# Mutating a helical minibinder against carbon monoxide dehydrogenase subunit G

The target is carbon monoxide dehydrogenase subunit G from Hyphomicrobiales, or possibly one domain of it: MDLTGEERIAAPREAVWRALNDIETLKAAIPGCEALEWRNATQLEAALAMRFGPIKVRFHGELELSNLNPPVSYTISGAGKGSIAGFVHGSTDVVLTESGNETVLTYIVRGDAGGGIAQIGTRLLSSSARKLADRFFANIGEAASGGGKPAAS

The starting design is a 67-residue minibinder: SNILSRVLEFHINFFMYLAAQYTAAAVLRQAERRGASGRELRELERAAEETVEESRRNFERARRRLR

This is the structural model for those sequences.
């Protein structure tokens, strides 16, 4: 599954590239984040939680930055184990393009939940999961097209 | 205020939004497999949709902060 999108950032590309260092602010800005720590310059460990009514689901895993070509491009990849969803993994390829004094962030997301969702692709799951998946694709498309639109344009 | 934090916030909240959607499907599937009633499934579906929508709003907020 691939998703693409584009965001315009009101900062020079080099400033956007330097986004790798403020873990405490990042942790506070991620709802459900219970632990977040750089293991080194390119590996981030996380423990996260979500609630689905009375059900709490925890995720533990790592994100890794790779294919670093500063200040132009990188890949974010990650794998995590959830208490219910099984194994989730994915990657995002990011390209930063200069546009005047601004930056255009272009991304391609690839994701798979091989242990959980791929195993659950039955007719029943497809009715509820199709509804959620349709919202997922619609929401990602809207997000990709609307970076500056709702506020500025 | 730090652009560094905003870009990482964006990527992590995007992954959380993806994870919420996949997990919501898994939670509903698991409830169906254990024989949850129609009422229980509708309640759980509603709770799952609320969680997914909350994760979408978190992602959208993080995206807006990029600007």

The site is a largely hydrophobic surface built from target strands, which supply M50, F52, F59, I76 and V109, and target helices, which supply L26, I30 and F136. Binder helix 1 makes most of the contacts, and helix 2 adds a mixture of polar and nonpolar ones. All structures here, and all effects on binding, are computed rather than measured. Each mutant is made from the working design, meaning the best so far, and compared with it.

## F15M

Binder F15, in the middle of helix 1, rests against target L63 and G90. With methionine, predicted affinity increases greatly, and F15M enters the working design. M15 lies along target G78, A79, V88 and H89, and the pose shifts, bringing binder L4 onto target L65 and Y74. A flexible chain probably lets the helix settle where the rigid ring does not.

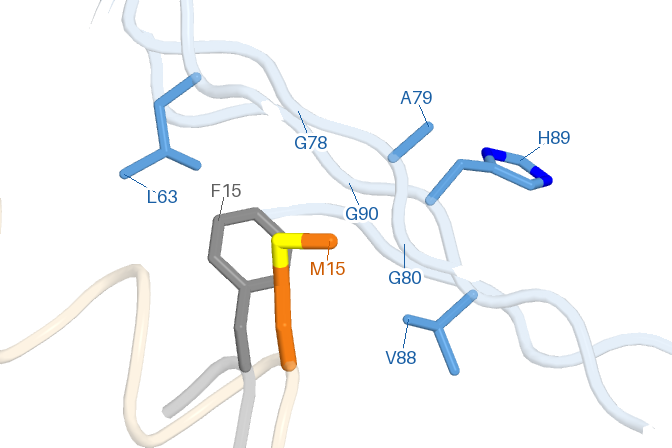
F15M, with the old side chain in gray, the new one in orange, and target residues including L63, A79 and V88 in blue. Only one of the repeated predictions is pictured each time, with dashes for its possible hydrogen bonds; some don't hold up in repeat predictions, and the text doesn't count them.

## T51L

On helix 2, binder T51 touches target F52 and hydrogen-bonds to the backbone of target R51. Leucine underperforms in silico and is dropped. It reaches target M50 as well as F52, but the extra packing apparently fails to repay the lost hydrogen bond.

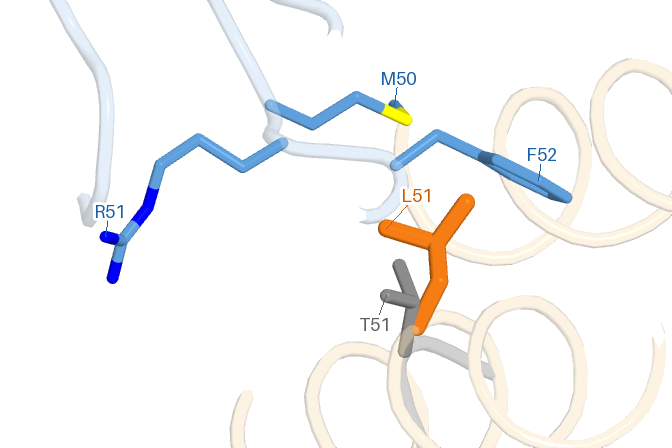
T51L beside target M50, R51 and F52.

## L18F

Binder L18 lies over target G111 and D112. Phenylalanine here is computed to be strongly unfavorable, so leucine stays. The ring adds contacts with target M1, V88, F136 and I140, while binder L4 and M16 lose some of theirs. It may fit only by displacing the helix.

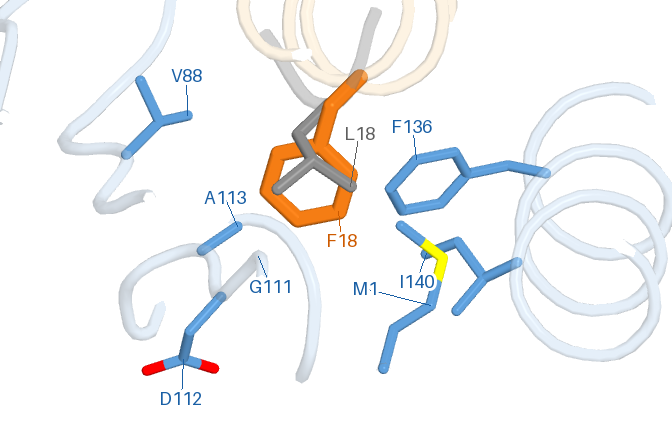
L18F among target M1, V88, G111, D112 and F136.

## V27I

Farther along helix 1, binder V27 touches target F52. Isoleucine outperforms valine in silico and is carried forward. It keeps that contact and also reaches target I55, so the added carbon likely fills out a hydrophobic patch.

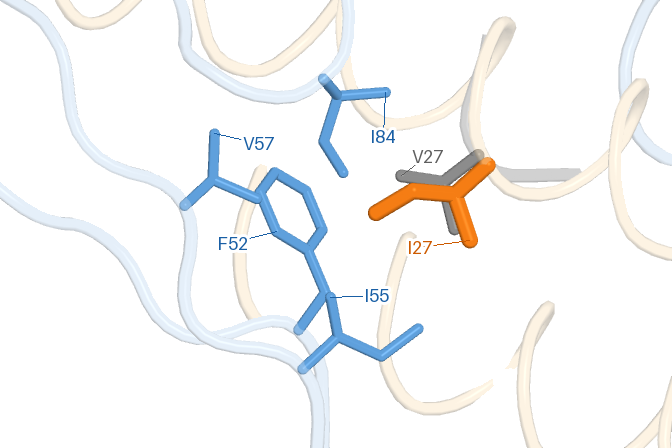
V27I with target F52, I55, V57 and I84.

## E32W

Binder E32 forms a hydrogen bond with target S126. Predicted affinity is about the same with tryptophan, which is not adopted. The indole finds no stable partner, suggesting that the original bond contributes little.

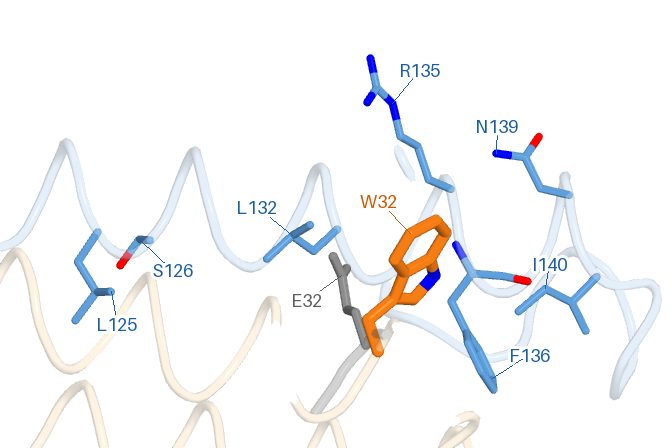
E32W and target residues including L125, S126 and L132.

## A24W

The methyl group of binder A24 meets target F52. When it becomes tryptophan, predicted affinity decreases sharply, and alanine is retained. W24 contacts target L132 instead, probably because it cannot fit the space beside F52.

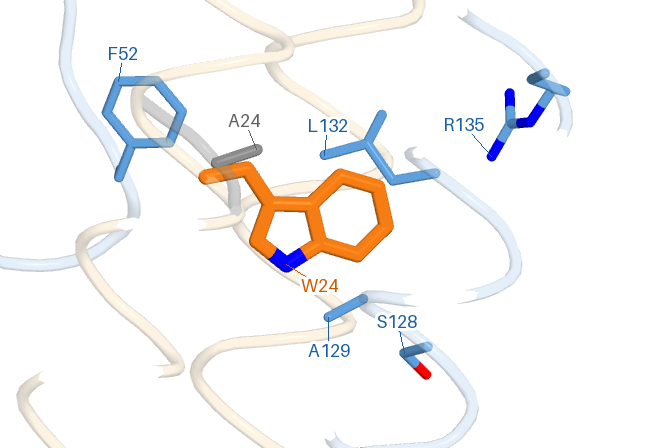
A24W near target F52, A129 and L132.

## A47G

Binder A47, on helix 2, only grazes target F52 and G53. The glycine mutant underperforms in silico and is set aside. Its own contacts are just as marginal and do not explain the result, though glycine may destabilize the helix.

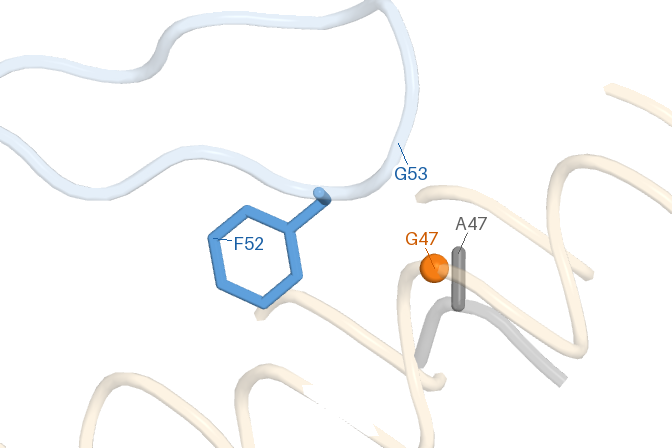
A47G next to target F52 and G53.

## A20L

Binder A20 sits against target M50. Leucine brings a large decrease in predicted affinity and is rejected. It touches target F52 and F59 in addition to M50, but in a closely fitting spot these added contacts may amount to crowding.

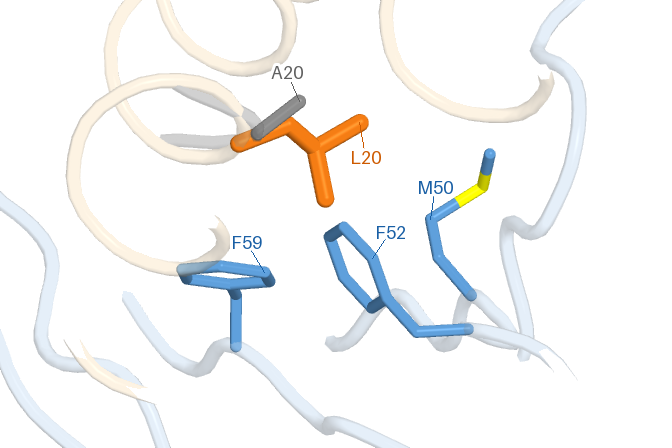
A20L with target M50, F52 and F59.

## N2K

In the binder's N-terminal loop, N2 hydrogen-bonds to the backbone of target A19. The change to lysine is computed to be unfavorable, so asparagine remains. K2 leans on target L20 without making that bond, which may help anchor the start of the helix.

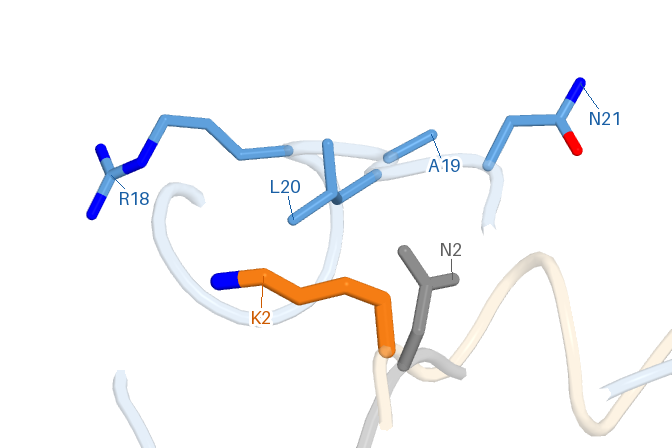
N2K alongside target R18, A19, L20 and N21.

## I27G

Binder I27 spans target F52 and I55. Glycine underperforms by a wide margin in silico, and the working design keeps isoleucine. The mutant cannot be placed reliably on the target, so there are no contacts to interpret. Still, the order of isoleucine over valine over glycine fits a need for hydrophobic reach.

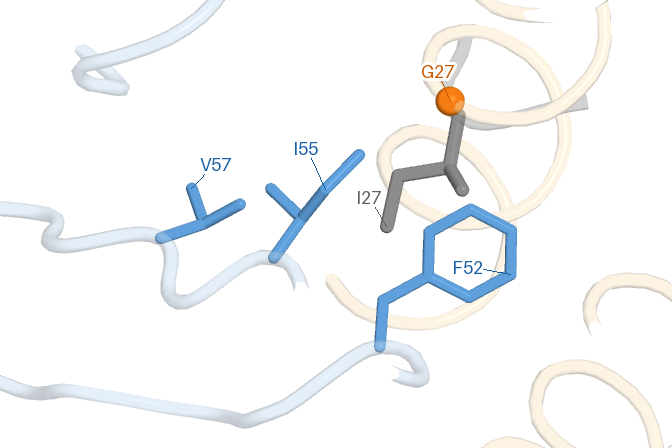
I27G with target F52, I55 and V57.

## L18W

Binder L18 now contacts target M1 along with G111 and D112. Predicted affinity decreases steeply with tryptophan, which is discarded. W18 touches target M1, V88, A113, F136 and F137 but leaves G111 and D112. Taken with L18F, this suggests a space poorly shaped for aromatic rings.

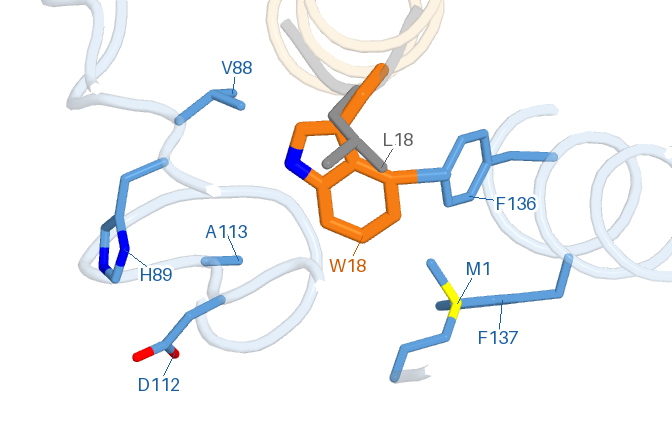
L18W among target M1, V88, A113, F136 and F137.

## T51L with I27 in place

Binder T51 still touches target F52 and bonds to the backbone of target R51. In this background too, leucine is computed to be unfavorable and is left out. It again trades the bond for contact with target M50, and binder T23 and A24 lose touch with target F52. The threonine hydroxyl seems to help position the binder on this strand.

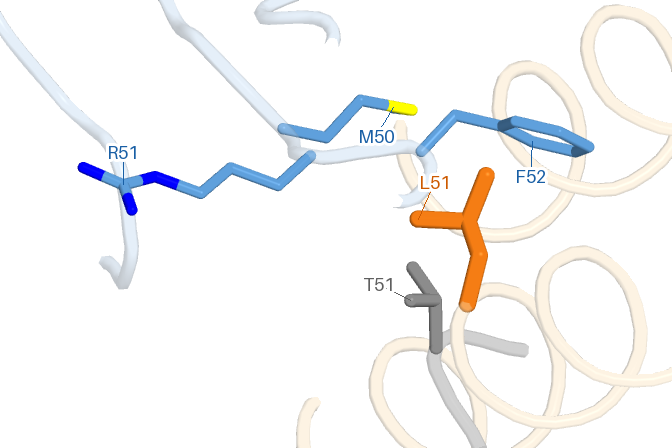
T51L shown with target M50, R51 and F52.

## H11F

Binder H11 lies against target I76, G90 and S91 and hydrogen-bonds to T92. Phenylalanine is computed to be roughly neutral, and histidine stays. The new ring covers more of the target sheet, including L63, S77, G78 and V109, which plausibly offsets the missing bond.

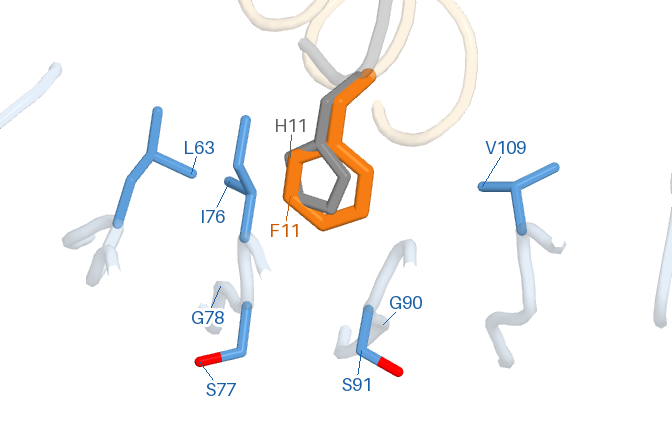
H11F with target residues including L63, I76, G90 and V109.

## N58M

On helix 2, binder N58 contacts target P31. The methionine mutant underperforms severely in silico and is not kept. M58 touches the same proline, so the contacts leave this outcome unexplained.

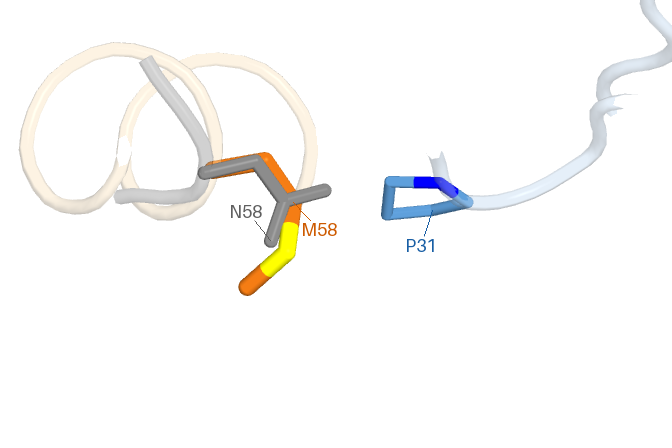
N58M beside target P31.

## R29K

Binder R29 just brushes target I120. Lysine leaves predicted affinity essentially unchanged, and the working design keeps arginine. K29 comes near the like charge of target R123, apparently at little cost in so loosely engaged a position.

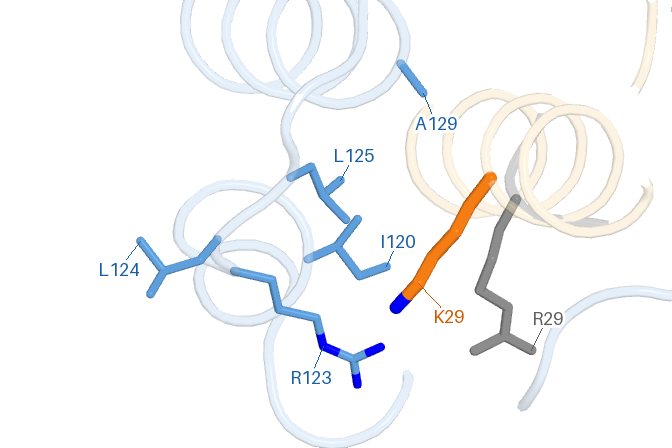
R29K near target I120, R123 and L124.

## Q21K

Binder Q21 rests on target F136. Predicted affinity increases with lysine, and Q21K joins the working design. K21 lies against target F136 and F137 and hydrogen-bonds to the F136 backbone, while binder A26 and R29 gain contact with target I120. Lysine's long aliphatic stem probably suits the aromatic surface while delivering its amine to a carbonyl.

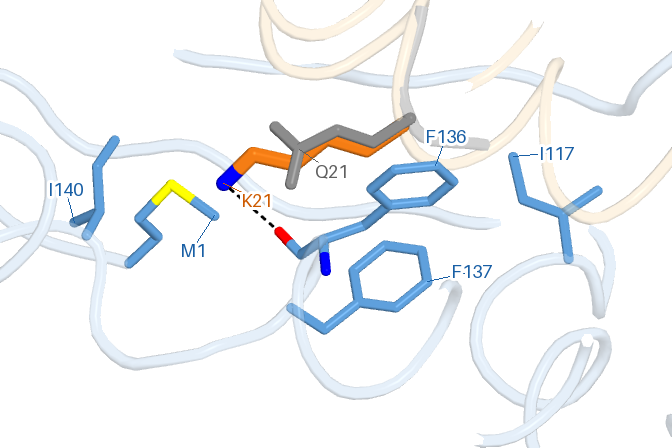
Q21K with target residues including F136, F137 and I140.

## L4E

Binder L4 nestles among target L20, L65 and Y74. Glutamate is computed to be unfavorable here and is dropped. E4 leaves that cluster and touches only target A19, likely because a carboxylate is costly to bury among nonpolar side chains.

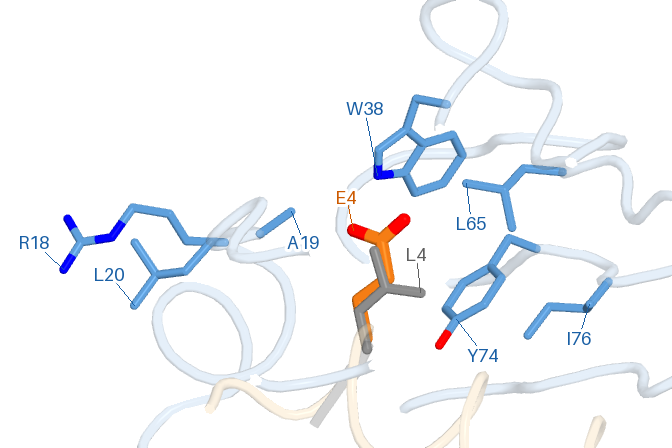
L4E near target A19, L20, L65 and Y74.

## Y22E

Binder Y22 covers target A113, I117, A118 and F137. The glutamate mutant performs about equally in silico, so tyrosine remains. E22 contacts target A85, A113 and G114, and binder K21 loses its backbone hydrogen bond. Neither the ring nor that bond appears essential, so the benefit of K21 may owe more to packing.

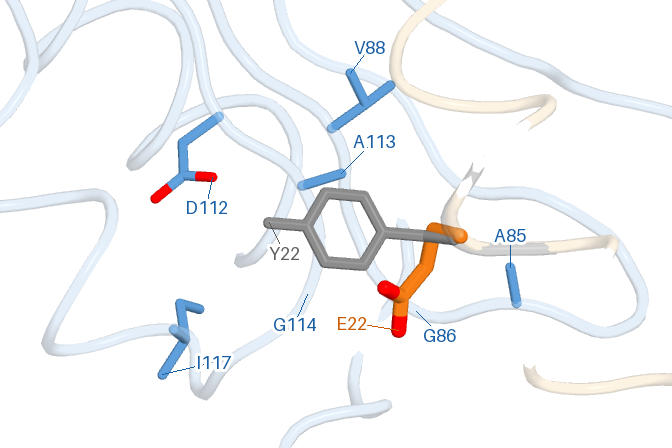
Y22E among target A85, A113, G114 and I117.

## R63M

Near the end of helix 2, binder R63 lies against target L3 and Y107 and hydrogen-bonds to the backbone of target A144. With methionine, predicted affinity decreases, and arginine is retained. M63 merely skims target E7, Y107 and I140, presumably lacking the reach and polar tip to secure this end.

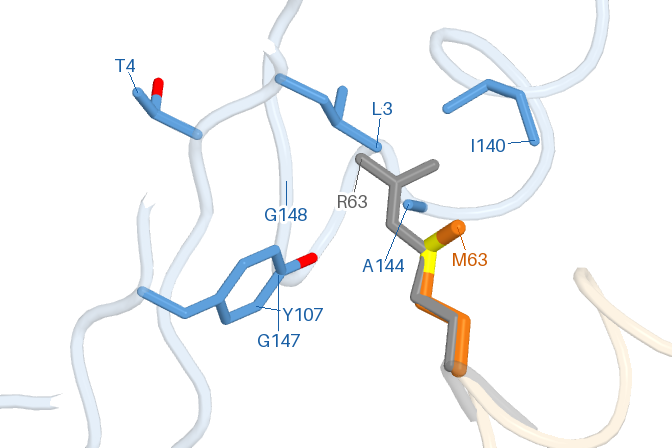
R63M with target residues including L3, Y107 and A144.

## The final design: F15M/Q21K/V27I

The best design overall far outperforms the starting one in silico, and its interface is predicted with confidence: SNILSRVLEFHINFMMYLAAKYTAAAILRQAERRGASGRELRELERAAEETVEESRRNFERARRRLR

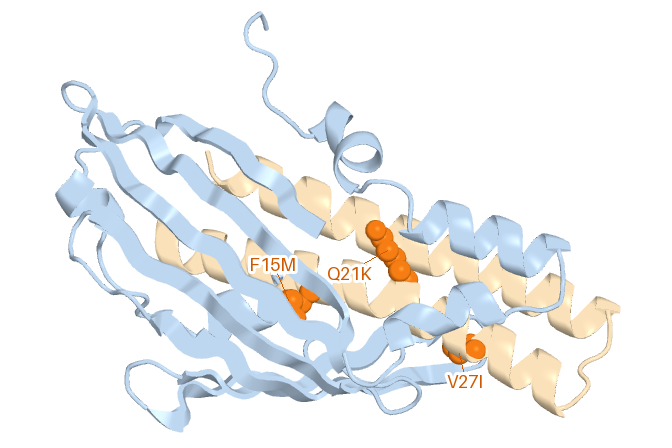
The final complex, with the target in pale blue, the binder in pale orange, and the side chains from F15M/Q21K/V27I as orange spheres.

## What this target wants from a binder

The predictions favor a helix 1 that carries the interface with well-fitted, mostly nonpolar side chains. On the binder, that means flexible methionine at 15, which gives the largest gain, leucine at 4 and 18, isoleucine at 27, and small alanines at 20 and 24 opposite target M50 and F52. Lysine is favored over glutamine at binder position 21, beside target F136 and F137.

They also favor keeping binder N2, T51 and R63, whose polar groups are modelled bonding to the target backbone, and N58, for reasons that remain unclear. Binder positions 11, 22, 29 and 32 each tolerate the one substitution tried, without benefit.

The changes to avoid in the binder, by these predictions, are aromatic rings at 18, bulk at 20 or 24, an acidic residue at 4, glycine at 27 or 47, and nonpolar replacements at 51, 58 or 63. A side chain that touches more of this target often lowers predicted affinity, so fit appears to matter more than coverage.